# Designing a nanobody against an HNH nuclease domain-containing protein

The target is an HNH nuclease domain-containing protein from Hyphomicrobiales.

Target sequence: MNAPLSRREAIRARIMVCVEIVDTGYVDASGQPSPCHIWTGPDSGSGRDGGYPRMSLDGQTVAVHIVNWTNEHGFIPGKKQLDHLCRTRRCIRDDHLEMVTHKQNQKRRDQALKTRRQACP

Starting nanobody, numbered sequentially rather than by an antibody scheme: QLQLVESGGGLVQAGGSLRLSCTASGSVYRMGWFRQGPGKEREFVAYIRWSSGKPYYADSVKGRFTISRDNAKNTLYLQMNSLKSEDTAVYYCAALELNDDDQEVVWGKGTRVTVSS

The predicted pose of the binder on its target:
């Protein structure tokens, strides 16, 4: 008995036919090699400074990793953001992403700036 | 509108082989196969980058299934060897049409594969 195709399934399929599986050297928290899913589809626009891959969804341009995350895990609360565990910006694999608070991201950025200032007279 | 027509499904014994075909009515950017087993969500099987013919496979089928294309016939193939009961599903051809950034996946009607043991 064939269930109707869900929106989640349709979006997953659209993304899956546009990824390449690449061993970038990332190892997950359990110590297992975890290859990245690199976007190979068309970019609907590049972010500044070689930003994240983007795709069109519902008439809007959205970063692919955000589309993939929200498709699999639900919406991201307004005070949270996604950060790449694998350090690979073109990776859109959902288990290579960590949902962090805006404060956590700001704190990490502020700590990096303090370290840089202390290194430069 | 891009149309996809599949064929080649059927009943086969475990360990056997089947070959699926899917012909597209227009230019494609990506083409592939998904499958849906009883009570399951539709899952990725394999796809091909149409311009290069470069294939990509789900781990569950790697080494057993081979995806290929005939560019002249605008036709996608899936050679399925060493079939297991777990491969029983409706197999759907899927494509993204060339030169359409916003396009949703276009689907065929599906072809049933039943693997009996």
């Amino acid at each position: 008995m064939n269930a109707p195709l869900s929106r989640r399934e349709a979006i997953r399929a659209r993304i899956m036919v546009c990824v390449e599986i690449v061993d970038t050297g990332y190892v997950d928290a359990s110590g297992q090699p975890s290859p990245c899913h690199i976007w190979t589809g068309p970019d609907s626009g590049s972010g500044r400074d070689g930003g994240y891959p983007r795709m069109s969804l519902d008439g809007q341009t959205v970063a692919v990793h955000i589309v993939n995350w929200t498709n699999e895990h639900g919406f991201i609360p307004g005070k949270k953001q996604l950060d790449h565990l694998c350090r690979t910006r073109r990776c859109i694999r959902d288990d290579h992403l960590e949902m962090v608070t805006h404060k956590q991201n700001q704190k990490r950025r502020d700590q990096a700036l303090k370290t840089r200032r202390q290194a430069c007279p | 509108q891009l149309q996809l027509v599949e064929s080649g499904g059927g009943l086969v014994q475990a360990g056997g082989s089947l070959r699926l075909s899917c012909t597209a009515s227009g230019s494609v950017y990506r083409m592939g196969w998904f499958r849906q087993g009883p009570g399951k969500e539709r899952e990725f099987v394999a796809y091909i980058r149409w311009s290069s013919g470069k294939p990509y496979y789900a781990d569950s089928v790697k080494g057993r299934f081979t995806i290929s294309r005939d560019n002249a016939k605008n036709t996608l193939y899936l050679q399925m060897n060493s079939l297991k009961s777990e491969d029983t599903a409706v197999y759907y051809c899927a494509a993204l049409e060339l030169n359409d950034d916003d396009q949703e996946v276009v689907w065929g009607k599906g072809t049933r594969v039943t693997v009996s043991s």

All structures and binding outcomes here are computed, not measured.

## The first binding loop and the framework face

Step 1. Binder Arg30 hydrogen-bonds to the backbone of target Val17 and Thr40 and to the Thr40 side chain, and rests against Val17. After Arg30→Leu, is predicted binding worse than for the template, meaning the best design so far?

Result: Yes, far worse, and the starting design remains the template. No reliable binding arrangement emerges. Leucine's side chain cannot form hydrogen bonds, so the substitution probably removes a polar anchor.

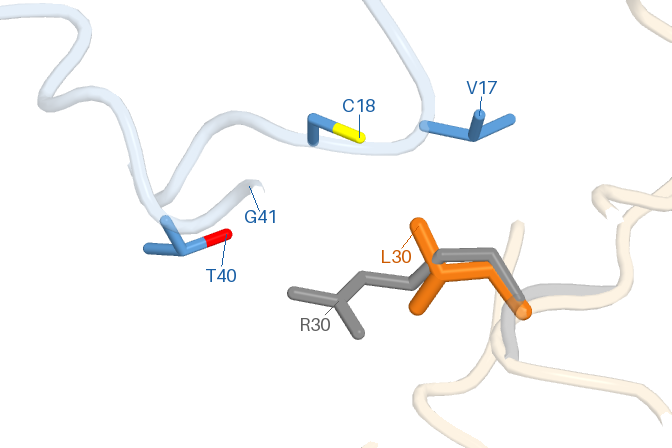
Arg30→Leu laid onto the earlier design's pose, with the old side chain gray, the new one orange, and target Val17, Cys18, Thr40 and Gly41 blue. Dashes in these pictures mark polar contacts in a single prediction; the text follows the consensus of the predictions, so the two can differ.

Step 2. Binder Tyr47, in the framework, lies against target Met16 and Val17 and hydrogen-bonds to the Val19 backbone. Does Tyr47→Thr help or hurt predicted binding?

Result: It helps, and Thr47 enters the template. Threonine only grazes those residues, but binder Phe34 now meets target Met16, Phe44 meets target Ile21, and Tyr56 hydrogen-bonds to target Glu20. The smaller residue may let its neighbours settle closer, outweighing the loss of Arg30's bond to target Val17 and Lys54's salt bridge to target Glu20.

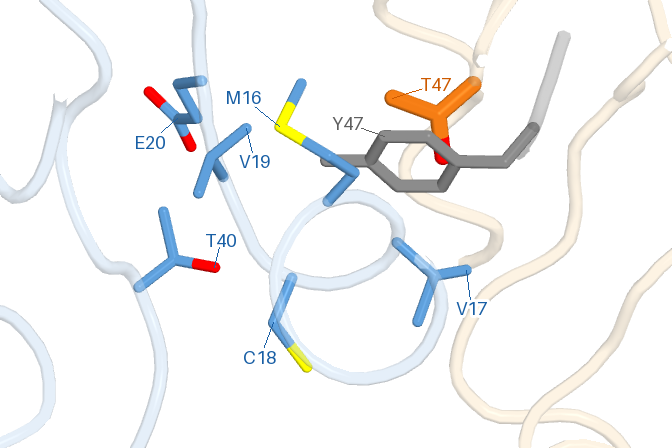
Tyr47→Thr beside target Met16, Val17, Val19 and Glu20.

Step 3. Binder Tyr56 hydrogen-bonds to target Glu20 and leans on both Glu20 and Ile21. With Tyr56→Leu, would the modelled complex be more or less stable?

Result: Less stable, so Tyr56 stays. Leucine touches target Val19 and Ile21 but loses Glu20, and the contacts just gained by binder Phe34 and Phe44 disappear. Although binder Tyr29 and Arg30 gain bonds to the target backbone, this site seems to prefer a ring with a polar group.

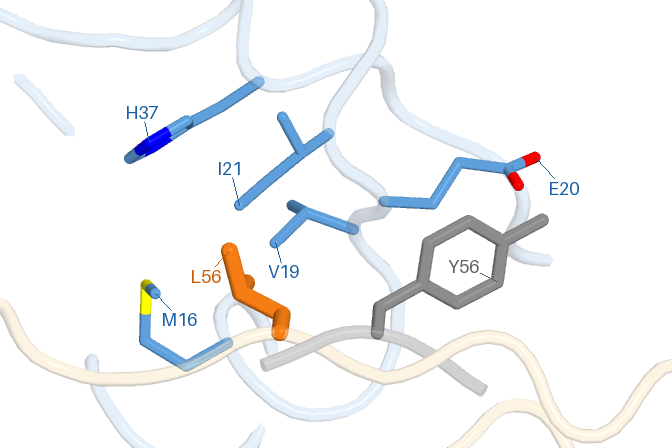
Tyr56→Leu beside target Val19, Glu20 and Ile21.

## The third binding loop and the framework edge

Step 4. Binder Leu96, at the base of the third loop, sits against target Val17. Could Leu96→Phe cost the binder some of its grip?

Result: Yes, the predicted grip loosens, and Leu96 stays. Phenylalanine keeps target Val17 and also reaches Cys18 and Pro42. The added contacts do not explain the loss, though the ring may be too bulky to sit comfortably.

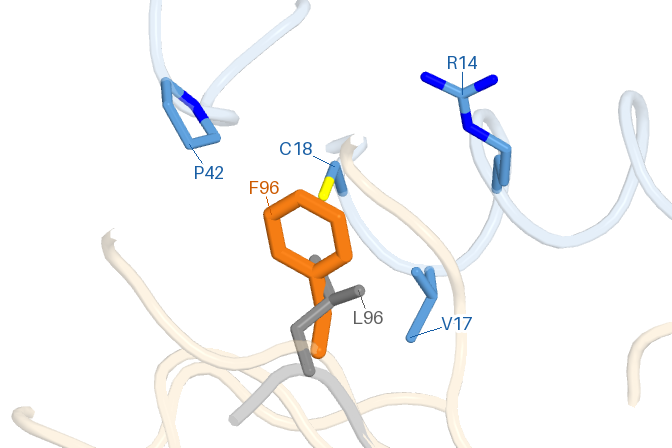
Leu96→Phe among target Arg14, Val17, Cys18 and Pro42.

Step 5. Binder Tyr56 lies along target Glu20 and Ile21, hydrogen-bonding to the glutamate. Is the Tyr56→His variant a stronger or weaker binder than the template?

Result: Stronger, by prediction, and His56 is carried forward. Histidine keeps both packing partners and hydrogen-bonds to the target Ile21 backbone. Binder Lys54 regains its salt bridge with target Glu20, and Gln103 meets target Pro42. The compact polar ring plausibly leaves the glutamate more available to the lysine.

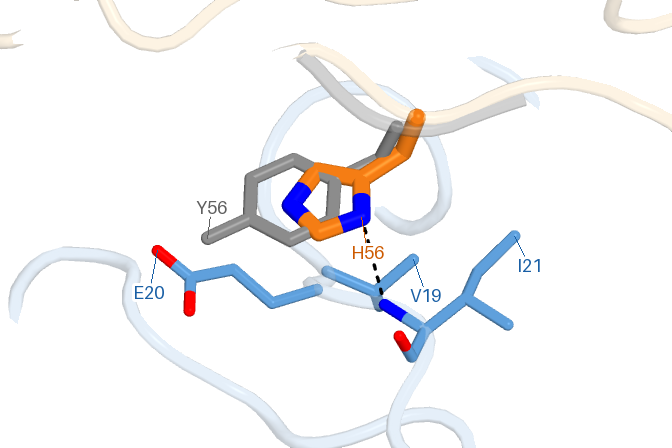
Tyr56→His beside target Val19, Glu20 and Ile21.

Step 6. Binder Asn99, in the third loop, has no lasting contact with the target. With Asn99→Asp, does the binder become less sticky?

Result: No, it is predicted to be about equally sticky, and the template keeps Asn99. Aspartate finds no partner either, so its charge probably lies too far away to matter.

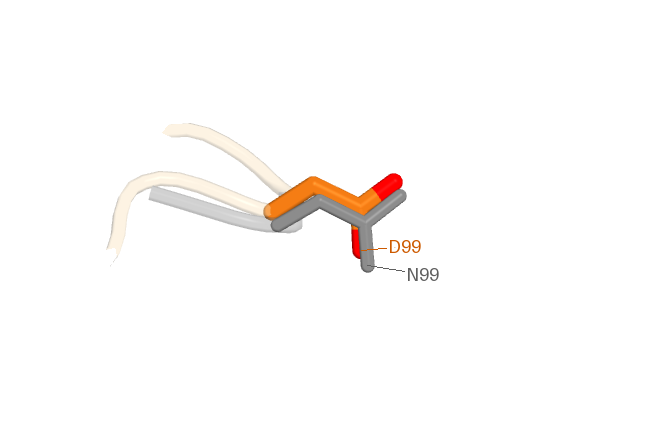
Asn99→Asp, with no target residue near enough to draw.

Step 7. Binder Gln103 makes a backbone hydrogen bond with target Arg14 and touches Pro42. Is the nanobody a worse binder after Gln103→Asn?

Result: No, computed binding is about the same, and Gln103 stays. The shorter asparagine keeps the backbone bond but loses target Pro42. Target Arg14 gains a backbone hydrogen bond with binder Asp102 and a salt bridge with binder Glu104, which may compensate.

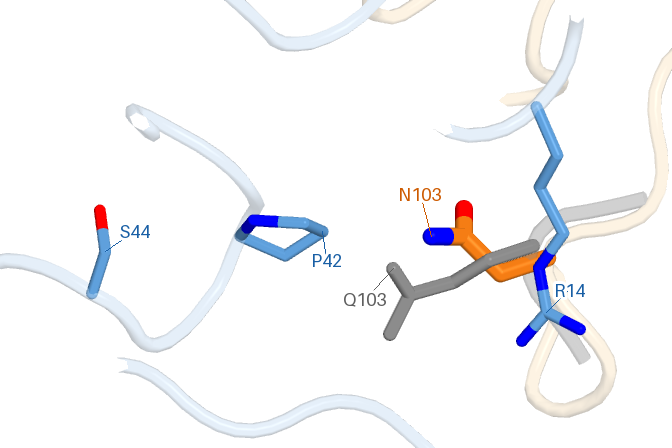
Gln103→Asn near target Arg14, Pro42 and Ser44.

## Around target Val17 and Thr40

Step 8. Binder Arg30 bonds to the backbone and side chain of target Thr40, while binder Gln103 contacts target Arg14 and Pro42. Do Arg30→Leu and Gln103→Met together help or hurt?

Result: They hurt predicted binding greatly, and neither is kept. The binder cannot be placed on the target with confidence. Leu30 is the likely cause, since it does the same alone in step 1; methionine's own effect is unknown.

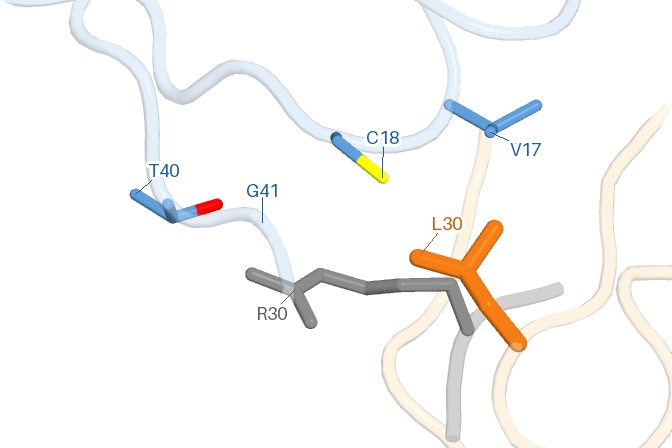
Arg30→Leu near target Val17, Cys18, Thr40 and Gly41.

Step 9. Binder Tyr29, in the first loop, rests on target Pro42. If Tyr29→Val went into the binder, would the complex be more or less stable?

Result: About equally stable in the model, so the template is unchanged. Valine makes no persistent target contact, which suggests that the ring's contact with the proline adds little overall.

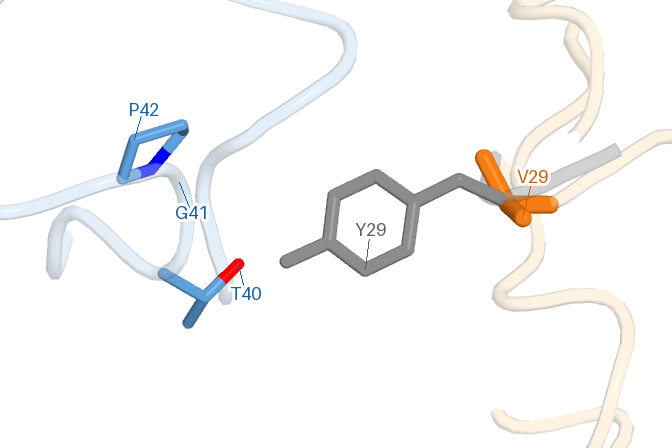
Tyr29→Val near target Thr40, Gly41 and Pro42.

Step 10. Binder Arg30 holds target Thr40 through hydrogen bonds. Could Arg30→Lys, which preserves the positive charge, cost some grip?

Result: Yes, the computed grip loosens, and Arg30 stays. Lysine bonds to the target Thr40 side chain and the Val17 and Val19 backbone, and touches Val17, but misses the Thr40 backbone. Charge alone appears insufficient: arginine's flat, branched tip may offer better hydrogen-bond geometry.

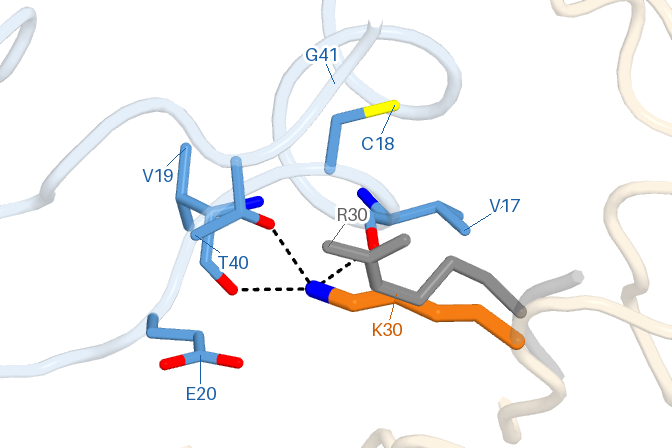
Arg30→Lys among target Val17, Val19, Glu20 and Thr40.

Step 11. Binder Thr47 only brushes target Met16, Val17 and Val19, and binder Gln103 contacts target Arg14 and Pro42. Is a variant with Thr47→Tyr and Gln103→Asn stronger or weaker than the template?

Result: Weaker in the prediction, and both are dropped. Tyrosine recovers its original contacts and asparagine keeps only target Arg14, while binder Phe34 loses target Met16 and His56 loses its bond to target Ile21. Asn103 alone is neutral in step 7, so the tyrosine is probably responsible, perhaps by holding its neighbours off the target.

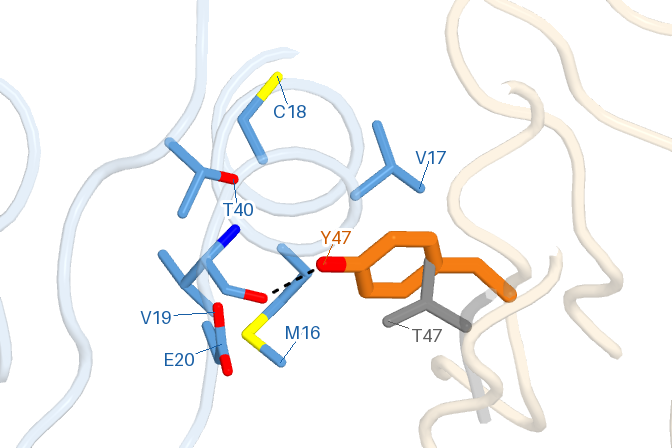
Thr47→Tyr beside target Met16, Val17 and Val19.

## The loops facing target Arg14 and Pro42

Step 12. Binder Leu98 and Asp101, both in the third loop, have no regular partner on the target. With Leu98→Tyr and Asp101→Arg, does the binder become less sticky?

Result: No, it is predicted to become stickier, and both enter the template. Arg101 makes a backbone hydrogen bond with target Arg14 and lies against Pro42 and Ser44, while binder Gln103 leaves that proline. Tyr98 finds no steady partner. Arginine's reach is a plausible explanation, but the two effects cannot be separated.

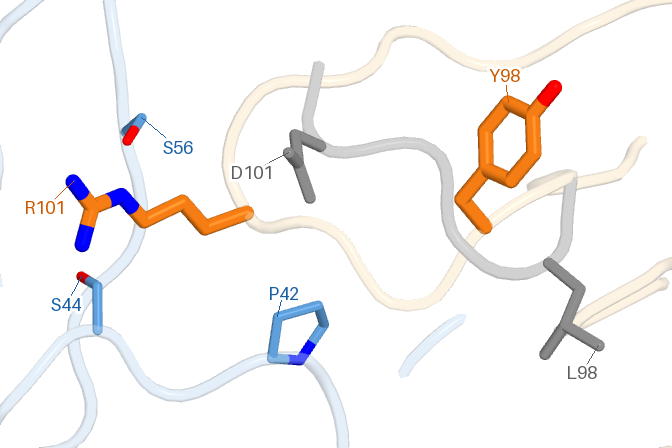
Asp101→Arg and Leu98→Tyr, with the old binder laid onto the new pose, near target Pro42, Ser44 and Ser56.

Step 13. Binder Tyr29 still rests on target Pro42. Is the nanobody a worse binder than the template after Tyr29→Lys?

Result: No, it is predicted to bind better, and Lys29 is kept. Lysine has no stable contact itself. However, binder Arg30 trades its bond to the target Thr40 backbone for a salt bridge with Glu20. Binder Asp102 and Gln103 gain contacts with target Arg14, as Arg101 loses its bond there and Val105 leaves target Ala13. Since valine is neutral here, the gain may come from lysine's charge or this rearrangement, rather than simply from removing the ring.

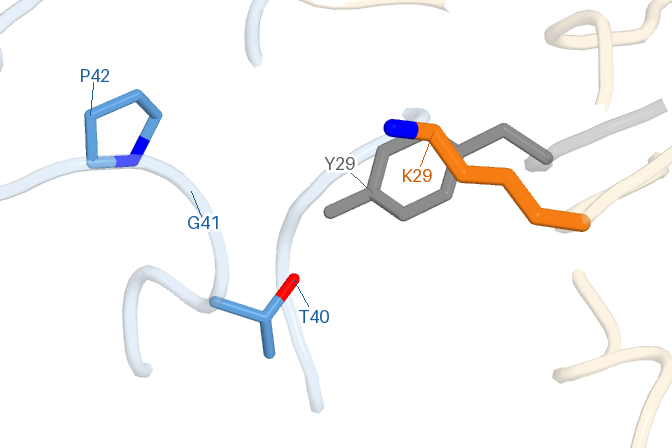
Tyr29→Lys near target Thr40, Gly41 and Pro42.

Step 14. Binder Leu96 touches target Val17, while binder Gln103 has its backbone bond with target Arg14 and nestles against Arg14, Cys18 and Trp39. Do Leu96→Val and Gln103→Glu help or hurt?

Result: They hurt modelled binding, so the template stands. Valine retains target Val17. Glutamate touches target Cys18, Trp39 and Pro42 but loses Arg14, and binder Glu41 comes close to the like-charged target Glu9. A charge among nonpolar neighbours may be costly, as may the shorter valine; neither is tested alone.

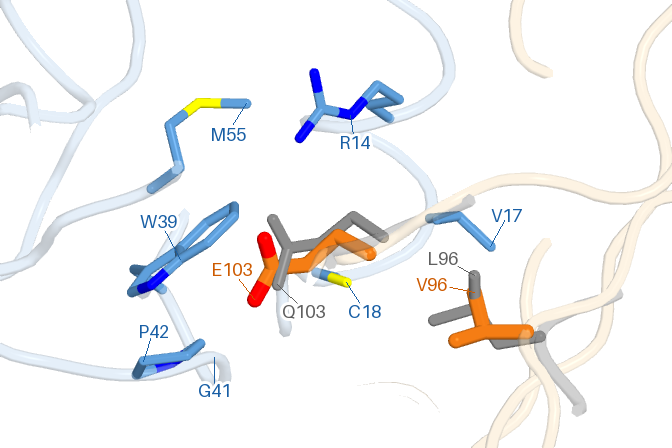
Gln103→Glu and Leu96→Val among target Arg14, Val17, Cys18, Trp39 and Pro42.

## The target stretch from Val17 to Ile21

Step 15. Binder His56 lies against target Glu20 and Ile21 and bonds to the Ile21 backbone. With His56→Tyr, would the complex be more or less stable?

Result: About equally stable, as computed, and His56 stays. Tyrosine keeps the packing and hydrogen-bonds to target Glu20, while binder Lys54 loses its salt bridge. Histidine's advantage in step 5 thus seems to depend on context, perhaps because binder Arg30 now also pairs with that glutamate.

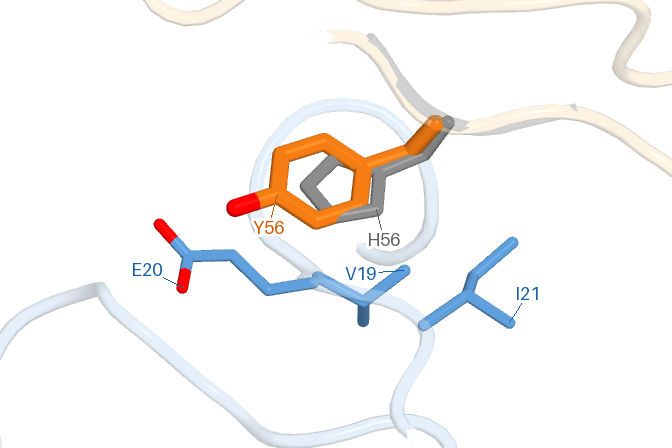
His56→Tyr beside target Val19, Glu20 and Ile21.

Step 16. Binder Leu96 still sits against target Val17. In the present template, could Leu96→Phe cost some grip?

Result: Yes, the predicted grip loosens, and Leu96 stays. The ring meets target Cys18 and Pro42 instead of Val17. Binder Arg30 gives up target Glu20 for Cys18 and Thr40, and binder Gln103 loses its packing against target Arg14 and Trp39. As in step 4, excess bulk is a likely cause.

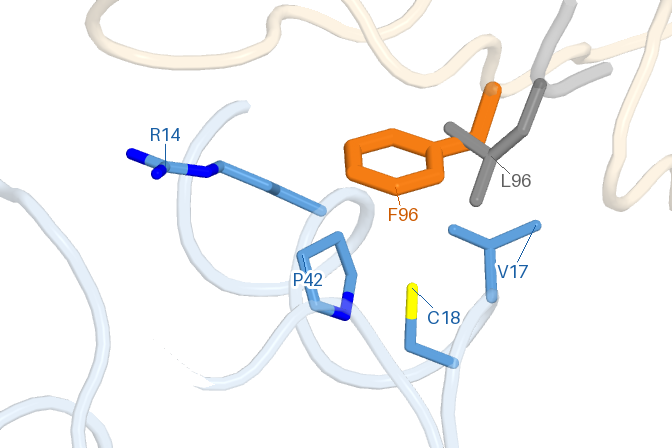
Leu96→Phe beside target Arg14, Val17, Cys18 and Pro42.

## The whole interface

The best design is the template from step 13, carrying Tyr29→Lys, Tyr47→Thr, Tyr56→His, Leu98→Tyr and Asp101→Arg. It is predicted to bind far better than the starting nanobody, with a confidently modelled interface.

Final sequence: QLQLVESGGGLVQAGGSLRLSCTASGSVKRMGWFRQGPGKEREFVATIRWSSGKPHYADSVKGRFTISRDNAKNTLYLQMNSLKSEDTAVYYCAALEYNDRDQEVVWGKGTRVTVSS

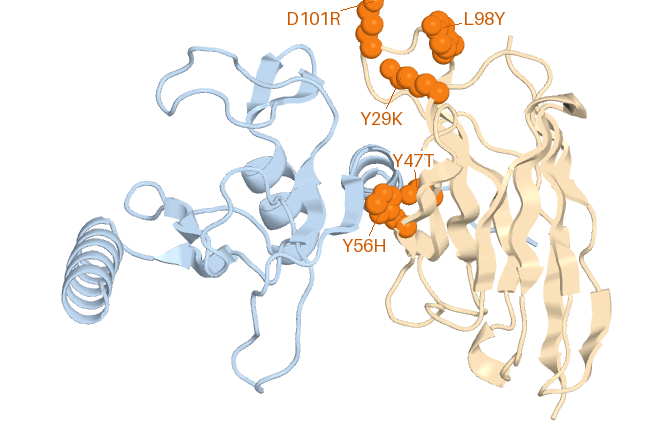
The final complex, with the target pale blue, the binder pale orange, and side chains that differ from the start as orange spheres.

The predictions favor a binder that surrounds target Glu20 with positive charge, supplied here by Arg30, Arg49 and Lys54. Position 30 is the most sensitive one tested: lysine falls short of arginine, and leucine is far worse. Position 56 favors a polar ring, histidine or tyrosine, over leucine.

Binder Phe34, Phe44 and Trp107 cover a nonpolar patch formed by target Leu5, Ala13, Met16 and Ile21, and binder Glu41 pairs with target Arg8 and Arg12, although no step tests these positions. A small threonine at 47 appears to let the framework sit close.

In the loops, the predictions favor leucine at 96 against target Val17, a neutral amide at 103 beside target Arg14, lysine at 29, and Tyr98 together with Arg101. They disfavor Val96 combined with Glu103, and bulky rings at 47 or 96, even where those rings touch more of the target.